# Reading a minibinder's interface with AdrA

The starting design was a 73-residue minibinder that laid its fourth strand alongside a strand of its target, the probable diguanylate cyclase AdrA from Bacillota. However plausible, the structures and binding effects described here were computed, not measured.

Target sequence: MAQADFMTGIWNRRHGEKLIEQALRDKVKGMMCIIDCDKFKSINDTYGHAVGDEVIIAIAHTLKNACRKDDIVVRLGGDEFAMFFPDATERQGTVEIFKRIFEKIEIKALGGRKIILSLGACIYDGTGDISYDTLYSKADAAMYRSKKQQGFCATVHGAADEVFIP

Starting design: MRYFVAKDKDGNEKAMRARPLPTQGIEVVGDDFWGYILDAEDIEDLPQYFPTMREITEEEYEELKRKLEEAKQ

Folding the sequences together gives this model.
Amino acid sequence: MAQADFMTGIWNRRHGEKLIEQALRDKVKGMMCIIDCDKFKSINDTYGHAVGDEVIIAIAHTLKNACRKDDIVVRLGGDEFAMFFPDATERQGTVEIFKRIFEKIEIKALGGRKIILSLGACIYDGTGDISYDTLYSKADAAMYRSKKQQGFCATVHGAADEVFIP
Amino acid sequence: MRYFVAKDKDGNEKAMRARPLPTQGIEVVGDDFWGYILDAEDIEDLPQYFPTMREITEEEYEELKRKLEEAKQ
Repeated sequence: MAQADFMTGIWNRRHGEKLIEQALRDKVKGMMCIIDCDKFKSINDTYGHAVGDEVIIAIAHTLKNACRKDDIVVRLGGDEFAMFFPDATERQGTVEIFKRIFEKIEIKALGGRKIILSLGACIYDGTGDISYDTLYSKADAAMYRSKKQQGFCATVHGAADEVFIP
Repeated sequence: MRYFVAKDKDGNEKAMRARPLPTQGIEVVGDDFWGYILDAEDIEDLPQYFPTMREITEEEYEELKRKLEEAKQ
């Protein structure tokens, strides 16, 4: 109970952070992801907080169902979530994770309104020391970039390889 | 693959490229990020997400990249 978020049943902020920090101390490579629900205040204002709570629960359920056994999923508070995907360091693999989340989100439109998630990510390659705060900050900034585009967007911090096809 | 030029907030030109994903979505690659617009249905919708970008040819993209790399010297 002290480890799980009461509303959603996934890890609460304190315990989720501990799990991710331990993975980073153990130099587990992977992808940190920060997720936010676009226009969540508007959902509450339009449909009331009981509906907003159901949206939060549905998002948490979707994120958990997109996870494998060793993936970490956390509710940070409100409509904000974090995930850590061990071993998800390849560009091709990351797109499959984001597509899985997009495809599994099945909240009925509420009065014609779709649920849009904004996702930001940062990859830790397992080398050197990195703090949770640093990894979080980079993923959060990427999430903010996604939010500006006003679609169901995922952004990964860092330079991408240039694919060169002669 | 589709190729674009955009300007950052300082007016500097940046090379960008994008392609449709299998089934649905658009992959976008810039110089300090890569990402996906997962709910996009058609790459022709791309200007909705990047209203100041201008499409260029692959040849123009490669030339722009070369010039930008040289300018970093």

Binder residues F33, W34, Y36 and L38 formed backbone hydrogen bonds with the target's G158, V156, A154 and F152. Nearby side chains rested against a target helix carrying V95, F98, K99 and F102, while the binder's E27 and D32 formed salt bridges with R91 and R145. Throughout, positions up to 73 refer to the binder and higher ones to the target.

Each design was made from, and compared with, the current lead, initially the starting design.

## 1. D39→N

D39→N was predicted to weaken binding sharply. The loop aspartate had touched F102, G151 and F152 and hydrogen-bonded to the F152 backbone; with asparagine, no reliable pose emerged. Since the two are similar in size, charge or hydrogen-bonding pattern probably mattered.

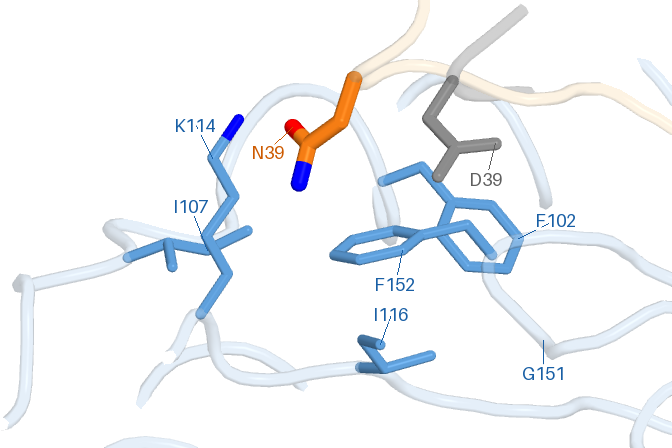
D39→N near target F102, G151 and F152, with the old side chain gray, the new one orange and target residues blue. Dashes in these pictures mark polar contacts in a single prediction; the text goes by what most predictions agree on, which may be fewer bonds.

## 2. E27→S/W34→N

For E27→S/W34→N, the prediction was much weaker binding. E27 had paired with R91, and W34 had lain against R91, I123, V156 and A160. Both side chains around that arginine shrank together, so neither could be singled out for the now uncertain docking.

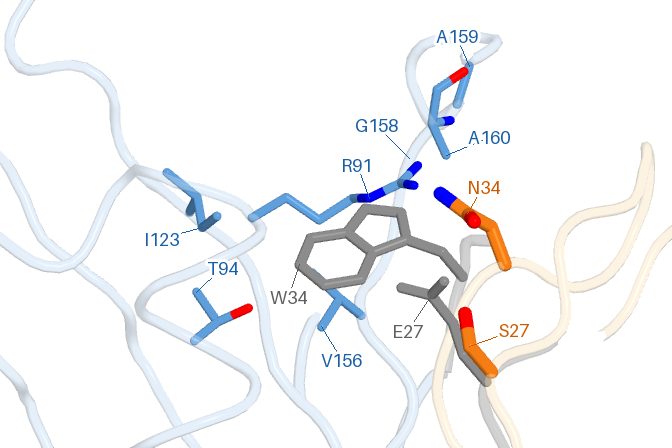
E27→S/W34→N laid onto the earlier pose, near target R91, V156 and A160.

## 3. D32→S/L38→V

D32→S/L38→V greatly weakened predicted binding, leaving no dependable pose. Serine removed the charge that had paired with R145. Valine, shorter and branched nearer the backbone, may have failed to reach across F98, K99, F102 and F152 as leucine had.

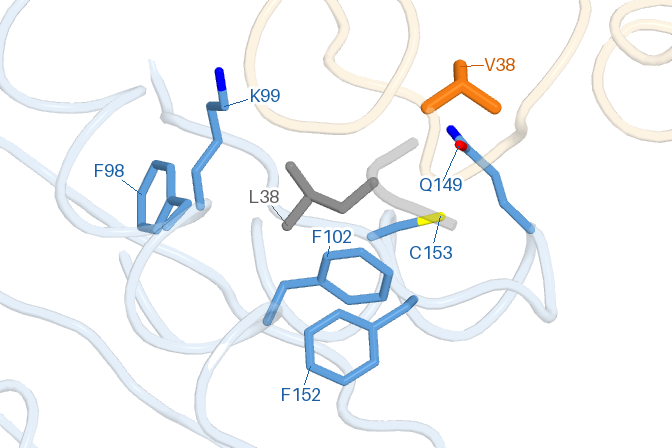
L38→V laid onto the earlier pose, beside target F98, K99, F102 and F152.

## 4. Q24→G/F33→G

With Q24→G/F33→G, binding was expected to weaken severely, and the binder could not be placed with confidence. Q24 had touched F102, while F33 had covered R145 and T155. Glycine removed both side chains and may also have loosened the loop and pairing strand.

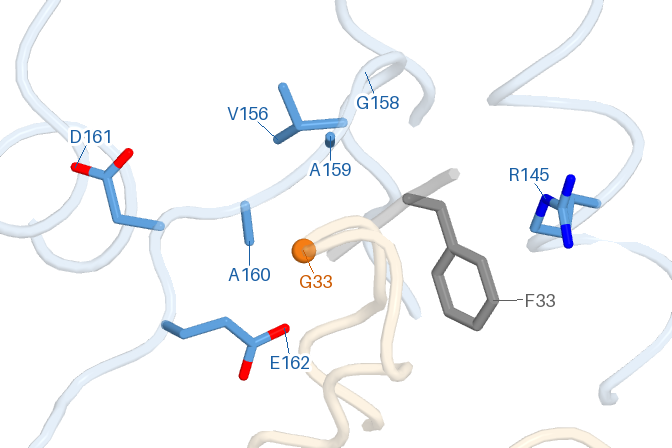
F33→G laid onto the earlier pose, near target R145, V156 and G158.

## 5. D32→M/Y61→W

D32→M/Y61→W was also predicted to weaken binding greatly. Methionine could not keep the R145 salt bridge, while Y61, in the binder's second helix, had made no lasting target contact. Without a trustworthy pose, the cause remained unclear.

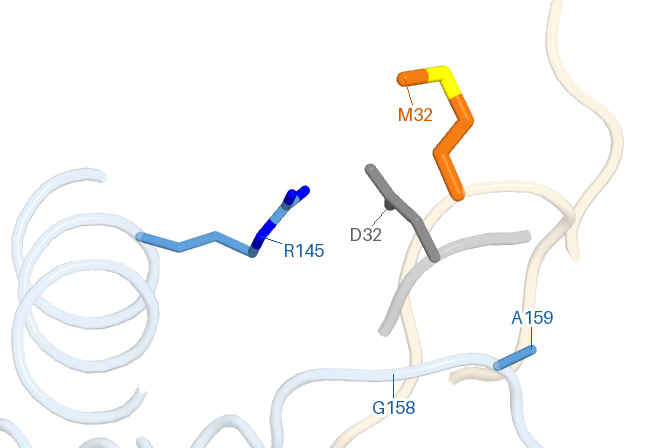
D32→M laid onto the earlier pose, near target R145, G158 and A159.

## 6. G35→M

G35→M was predicted to strengthen binding substantially, and this design became the current lead. In the middle of the pairing strand, glycine had only grazed A154 and T155. Methionine reached R145, Q149, C153 and T155. Its flexible, nonpolar side chain probably filled unused space, outweighing the loss of contacts between I37 and C153 and between L38 and K99.

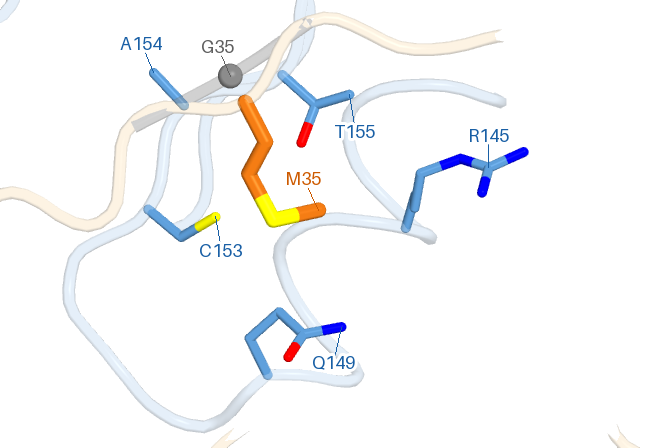
G35→M among target R145, Q149, C153 and T155.

## 7. K9→E/Y36→F

Predicted binding strengthened with K9→E/Y36→F, and both changes were carried forward. K9 had lacked a steady partner, whereas glutamate formed a salt bridge from that loop to K148. F36 kept tyrosine's contacts with V95 and F98 and its backbone bond to A154. The new charge pair may have helped, as may removing a hydroxyl beside nonpolar residues.

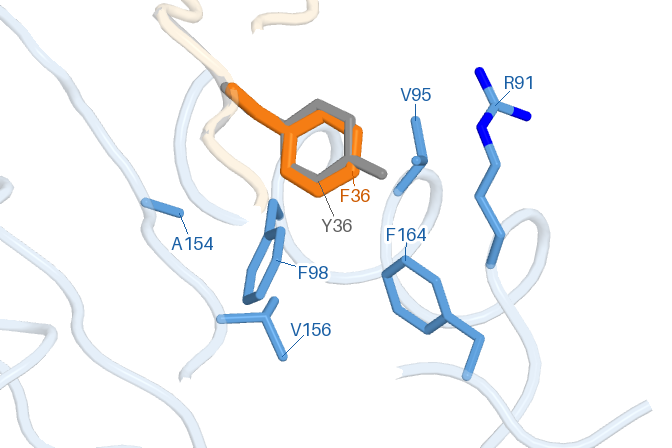
Y36→F beside target V95, F98 and A154.

## 8. D31→I

D31→I left predicted binding about the same and was not kept. Either side chain merely brushed A159, suggesting that this loop position offered little to grip. Added contacts from neighbouring D32 and F33 brought no evident benefit.

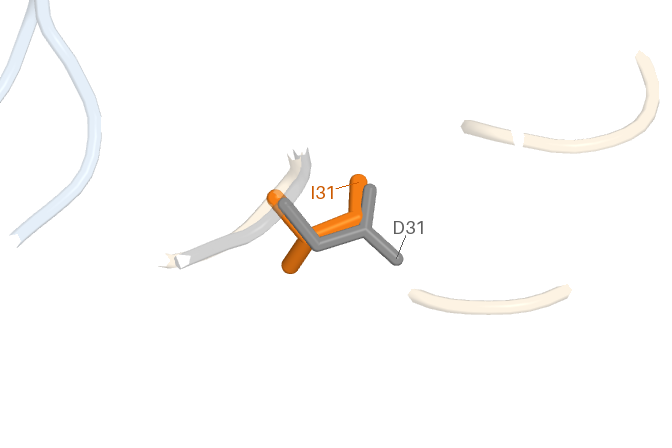
D31→I, with no target residue close enough to be drawn.

## 9. D31→L/D39→F

The pair D31→L/D39→F was predicted to weaken binding considerably. L31 only skimmed the target. F39 still touched F152 but lost the hydrogen bond to its backbone and the contacts with F102 and G151; Q24 also left F102. Given designs 1 and 8, losing the aspartate was the likelier cause.

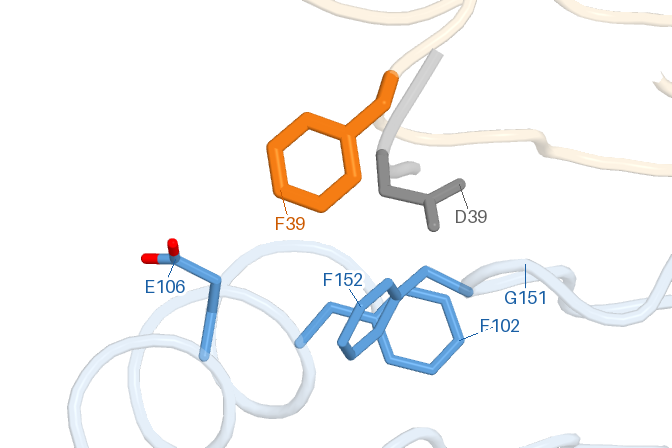
D39→F near target F102, G151 and F152.

## 10. D32→N

D32→N made little difference to predicted binding, so the current lead stood. A hydrogen bond to R145 replaced the salt bridge, suggesting that this loop did not need the negative charge.

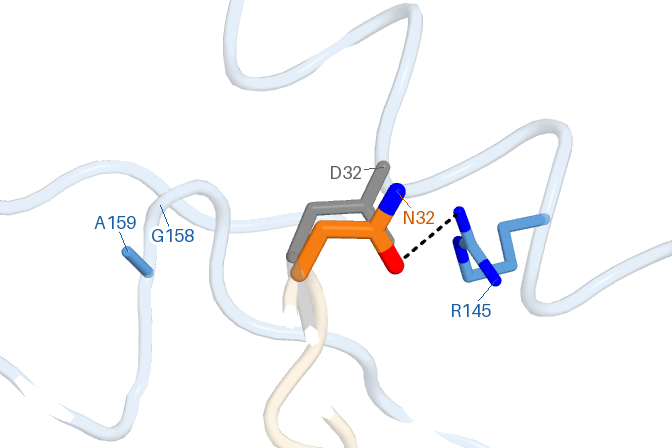
D32→N beside target R145, G158 and A159.

## 11. Q24→Y/K65→N

Q24→Y/K65→N was predicted to strengthen binding, and both changes entered the current lead. Where glutamine had touched F102, tyrosine lay along K99, F102 and E103, hydrogen-bonding to E103 and, through its backbone, to K99. N65 gave up a salt bridge with D161, while L21 gained contact with V95. An aromatic ring with a polar tip plausibly suited this partly charged helix face, although it was never tested alone.

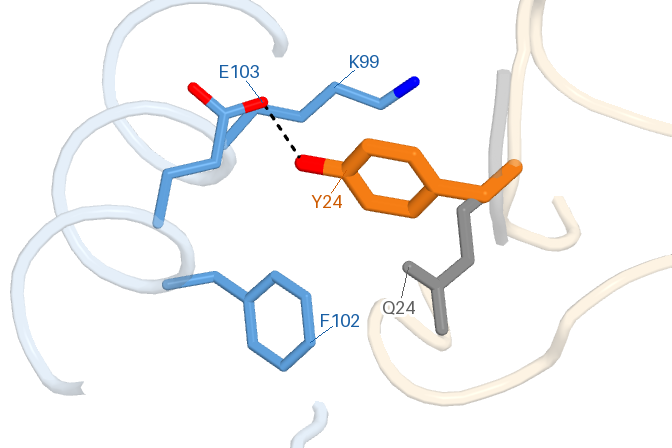
Q24→Y against target K99, F102 and E103.

## 12. R19→D/D39→I

Modelled binding became far weaker with R19→D/D39→I, and no convincing pose remained. R19, on the binder's second strand, had sat near the similarly charged R91, so aspartate might have eased repulsion. Isoleucine, however, could not reproduce D39's side-chain hydrogen bond to F152, which may have mattered more.

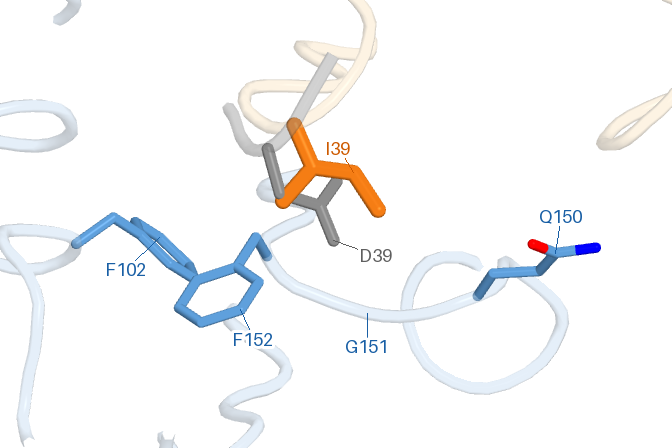
D39→I near target F102, G151 and F152.

## 13. Y24→G/W34→N

Y24→G/W34→N was predicted to weaken binding drastically. Glycine lost tyrosine's hold on the target helix, and the binder shifted, with N34 making backbone bonds to F152 and A154 where W34 had paired with V156. L21 and P22 also lost their helix contacts, suggesting that the removed rings had helped keep the strands aligned.

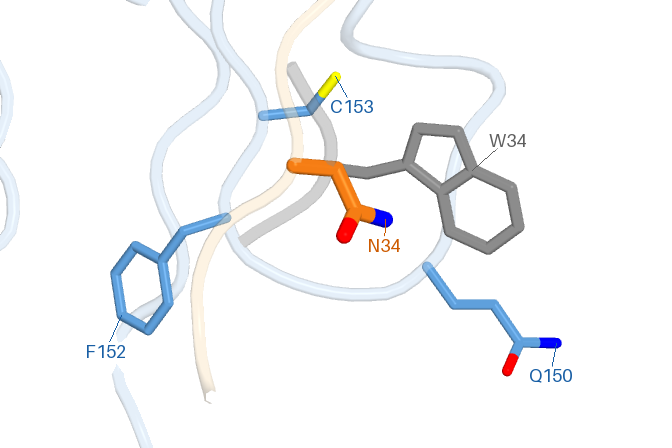
W34→N near target Q150, F152 and C153, with the old binder laid onto the new pose.

## 14. R19→V/L38→F

Much weaker binding was predicted for R19→V/L38→F. Valine removed the positive charge near R91, and F38 kept leucine's partners while adding K99. However, L21 lost V95 and K99, and I37 lost C153. The rigid ring may have displaced its neighbours, but the contacts did not settle the cause.

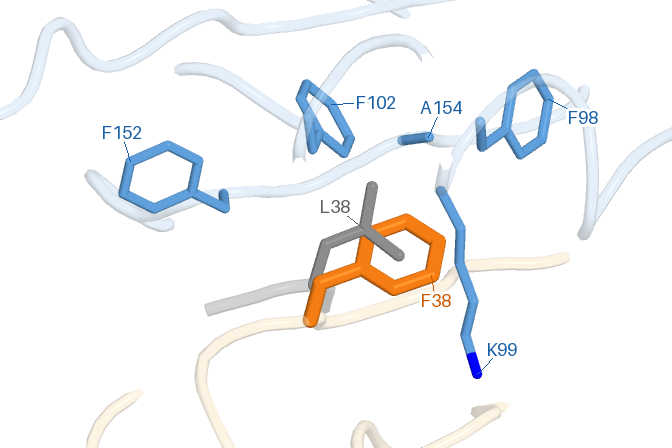
L38→F among target F98, K99, F102 and F152.

## 15. D32→L/L38→M

With D32→L/L38→M, predicted binding was essentially unchanged, and neither change was retained. L32 lost the R145 salt bridge but kept its backbone bond to G158 and touched A159. M38 preserved leucine's contacts and added C153 and A154. Elsewhere, gains at W34 may have offset losses at L21 and Y24.

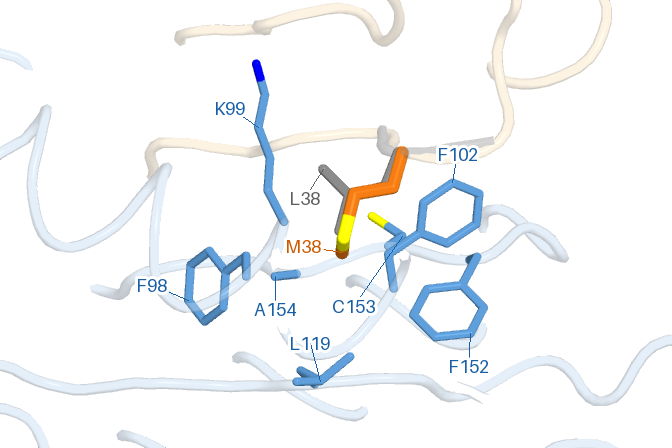
L38→M among target F98, F102, F152, C153 and A154.

## 16. F33→Y/W34→N

F33→Y/W34→N was predicted to leave binding roughly level, and the current lead stayed. Y33 made the same contacts as phenylalanine. N34 lost R91 and V163 but still touched A160 and F164 and paired with V156, suggesting that the strand could hold without the large ring.

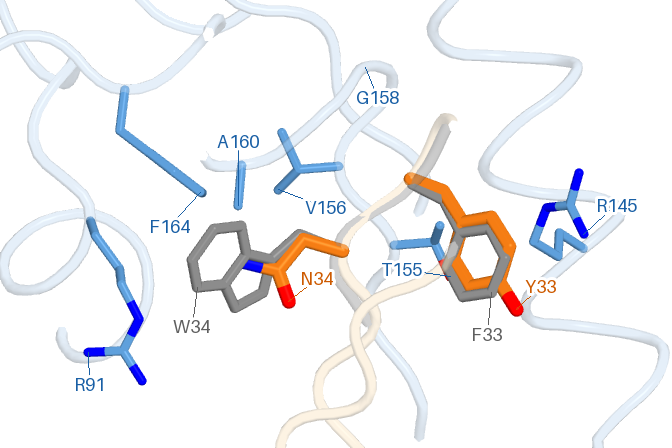
F33→Y/W34→N near target R145, T155, V156, A160 and F164.

## 17. E27→K/W34→K

E27→K/W34→K weakened predicted binding severely and gave no reliable pose. Both original residues had contacted R91, E27 through a salt bridge. Two lysines beside that arginine probably replaced attraction with repulsion.

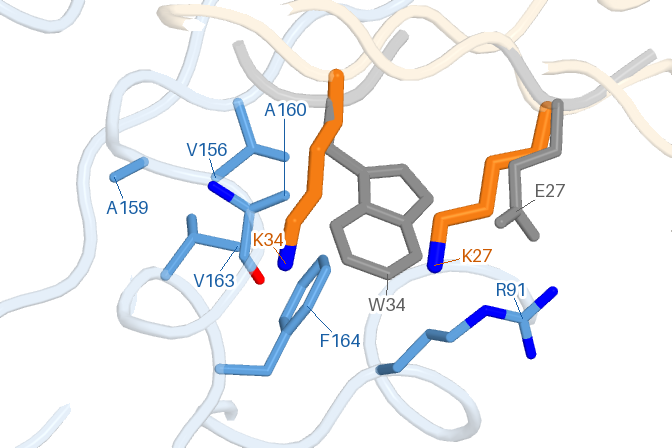
E27→K/W34→K laid onto the earlier pose, near target R91, V156 and F164.

## 18. R19→W/E27→W

For R19→W/E27→W, binding was again expected to weaken greatly. The R91 salt bridge disappeared, and W19 and W27 met P166 and F164, respectively, in a shifted pose. These contacts at the target's tail apparently could not compensate for that loss and others at L21, P22 and Y24.

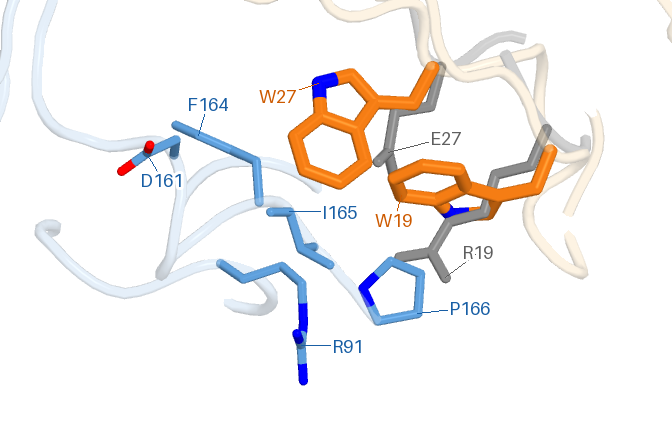
R19→W/E27→W near target R91, F164 and P166.

## 19. W34→N

On its own, W34→N had little effect on predicted binding and was not adopted. Asparagine gave up R91 and V163, kept A160, F164 and the V156 backbone bond, and added a hydrogen bond to the G158 backbone. This pointed to Y24→G, alone or in combination, as the trouble in design 13. It implicated E27→S in design 2 less firmly, since that design had a different parent.

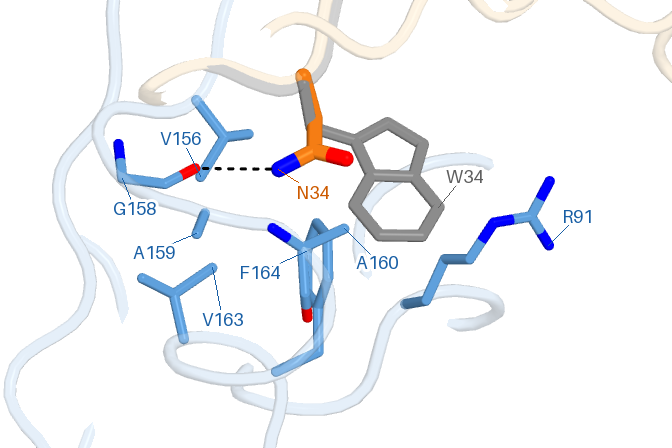
W34→N beside target V156, G158, A160 and F164.

## What the target wants

The best overall was design 11, which carried K9→E/Q24→Y/G35→M/Y36→F/K65→N and was predicted to bind far more strongly than the start.

Final design: MRYFVAKDEDGNEKAMRARPLPTYGIEVVGDDFWMFILDAEDIEDLPQYFPTMREITEEEYEELNRKLEEAKQ

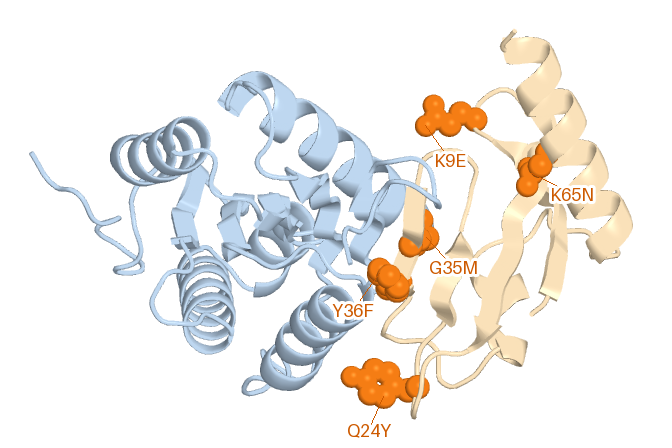
The final complex, with the target pale blue, the binder pale orange and side chains that differ from the start as orange spheres.

The predictions favored a binder strand paired along the target's F152 to G158, with side chains covering the flanking helices. Methionine at binder position 35 gave the clearest gain. Tyrosine at 24, phenylalanine at 36 and glutamate at 9 were also favored, though each arrived in a pair of changes.

They also favored keeping aspartate at 39 against the F152 backbone, probably glutamate at 27 opposite R91, and leucine or methionine at 38. Position 33 accepted phenylalanine or tyrosine, while 31, 32 and 34 each tolerated a single replacement. The choices to avoid, mostly inferred from paired changes, were replacing D39, glycine at 24 or 33, valine or phenylalanine at 38, and added positive charge or bulky rings in place of the charged residues facing R91.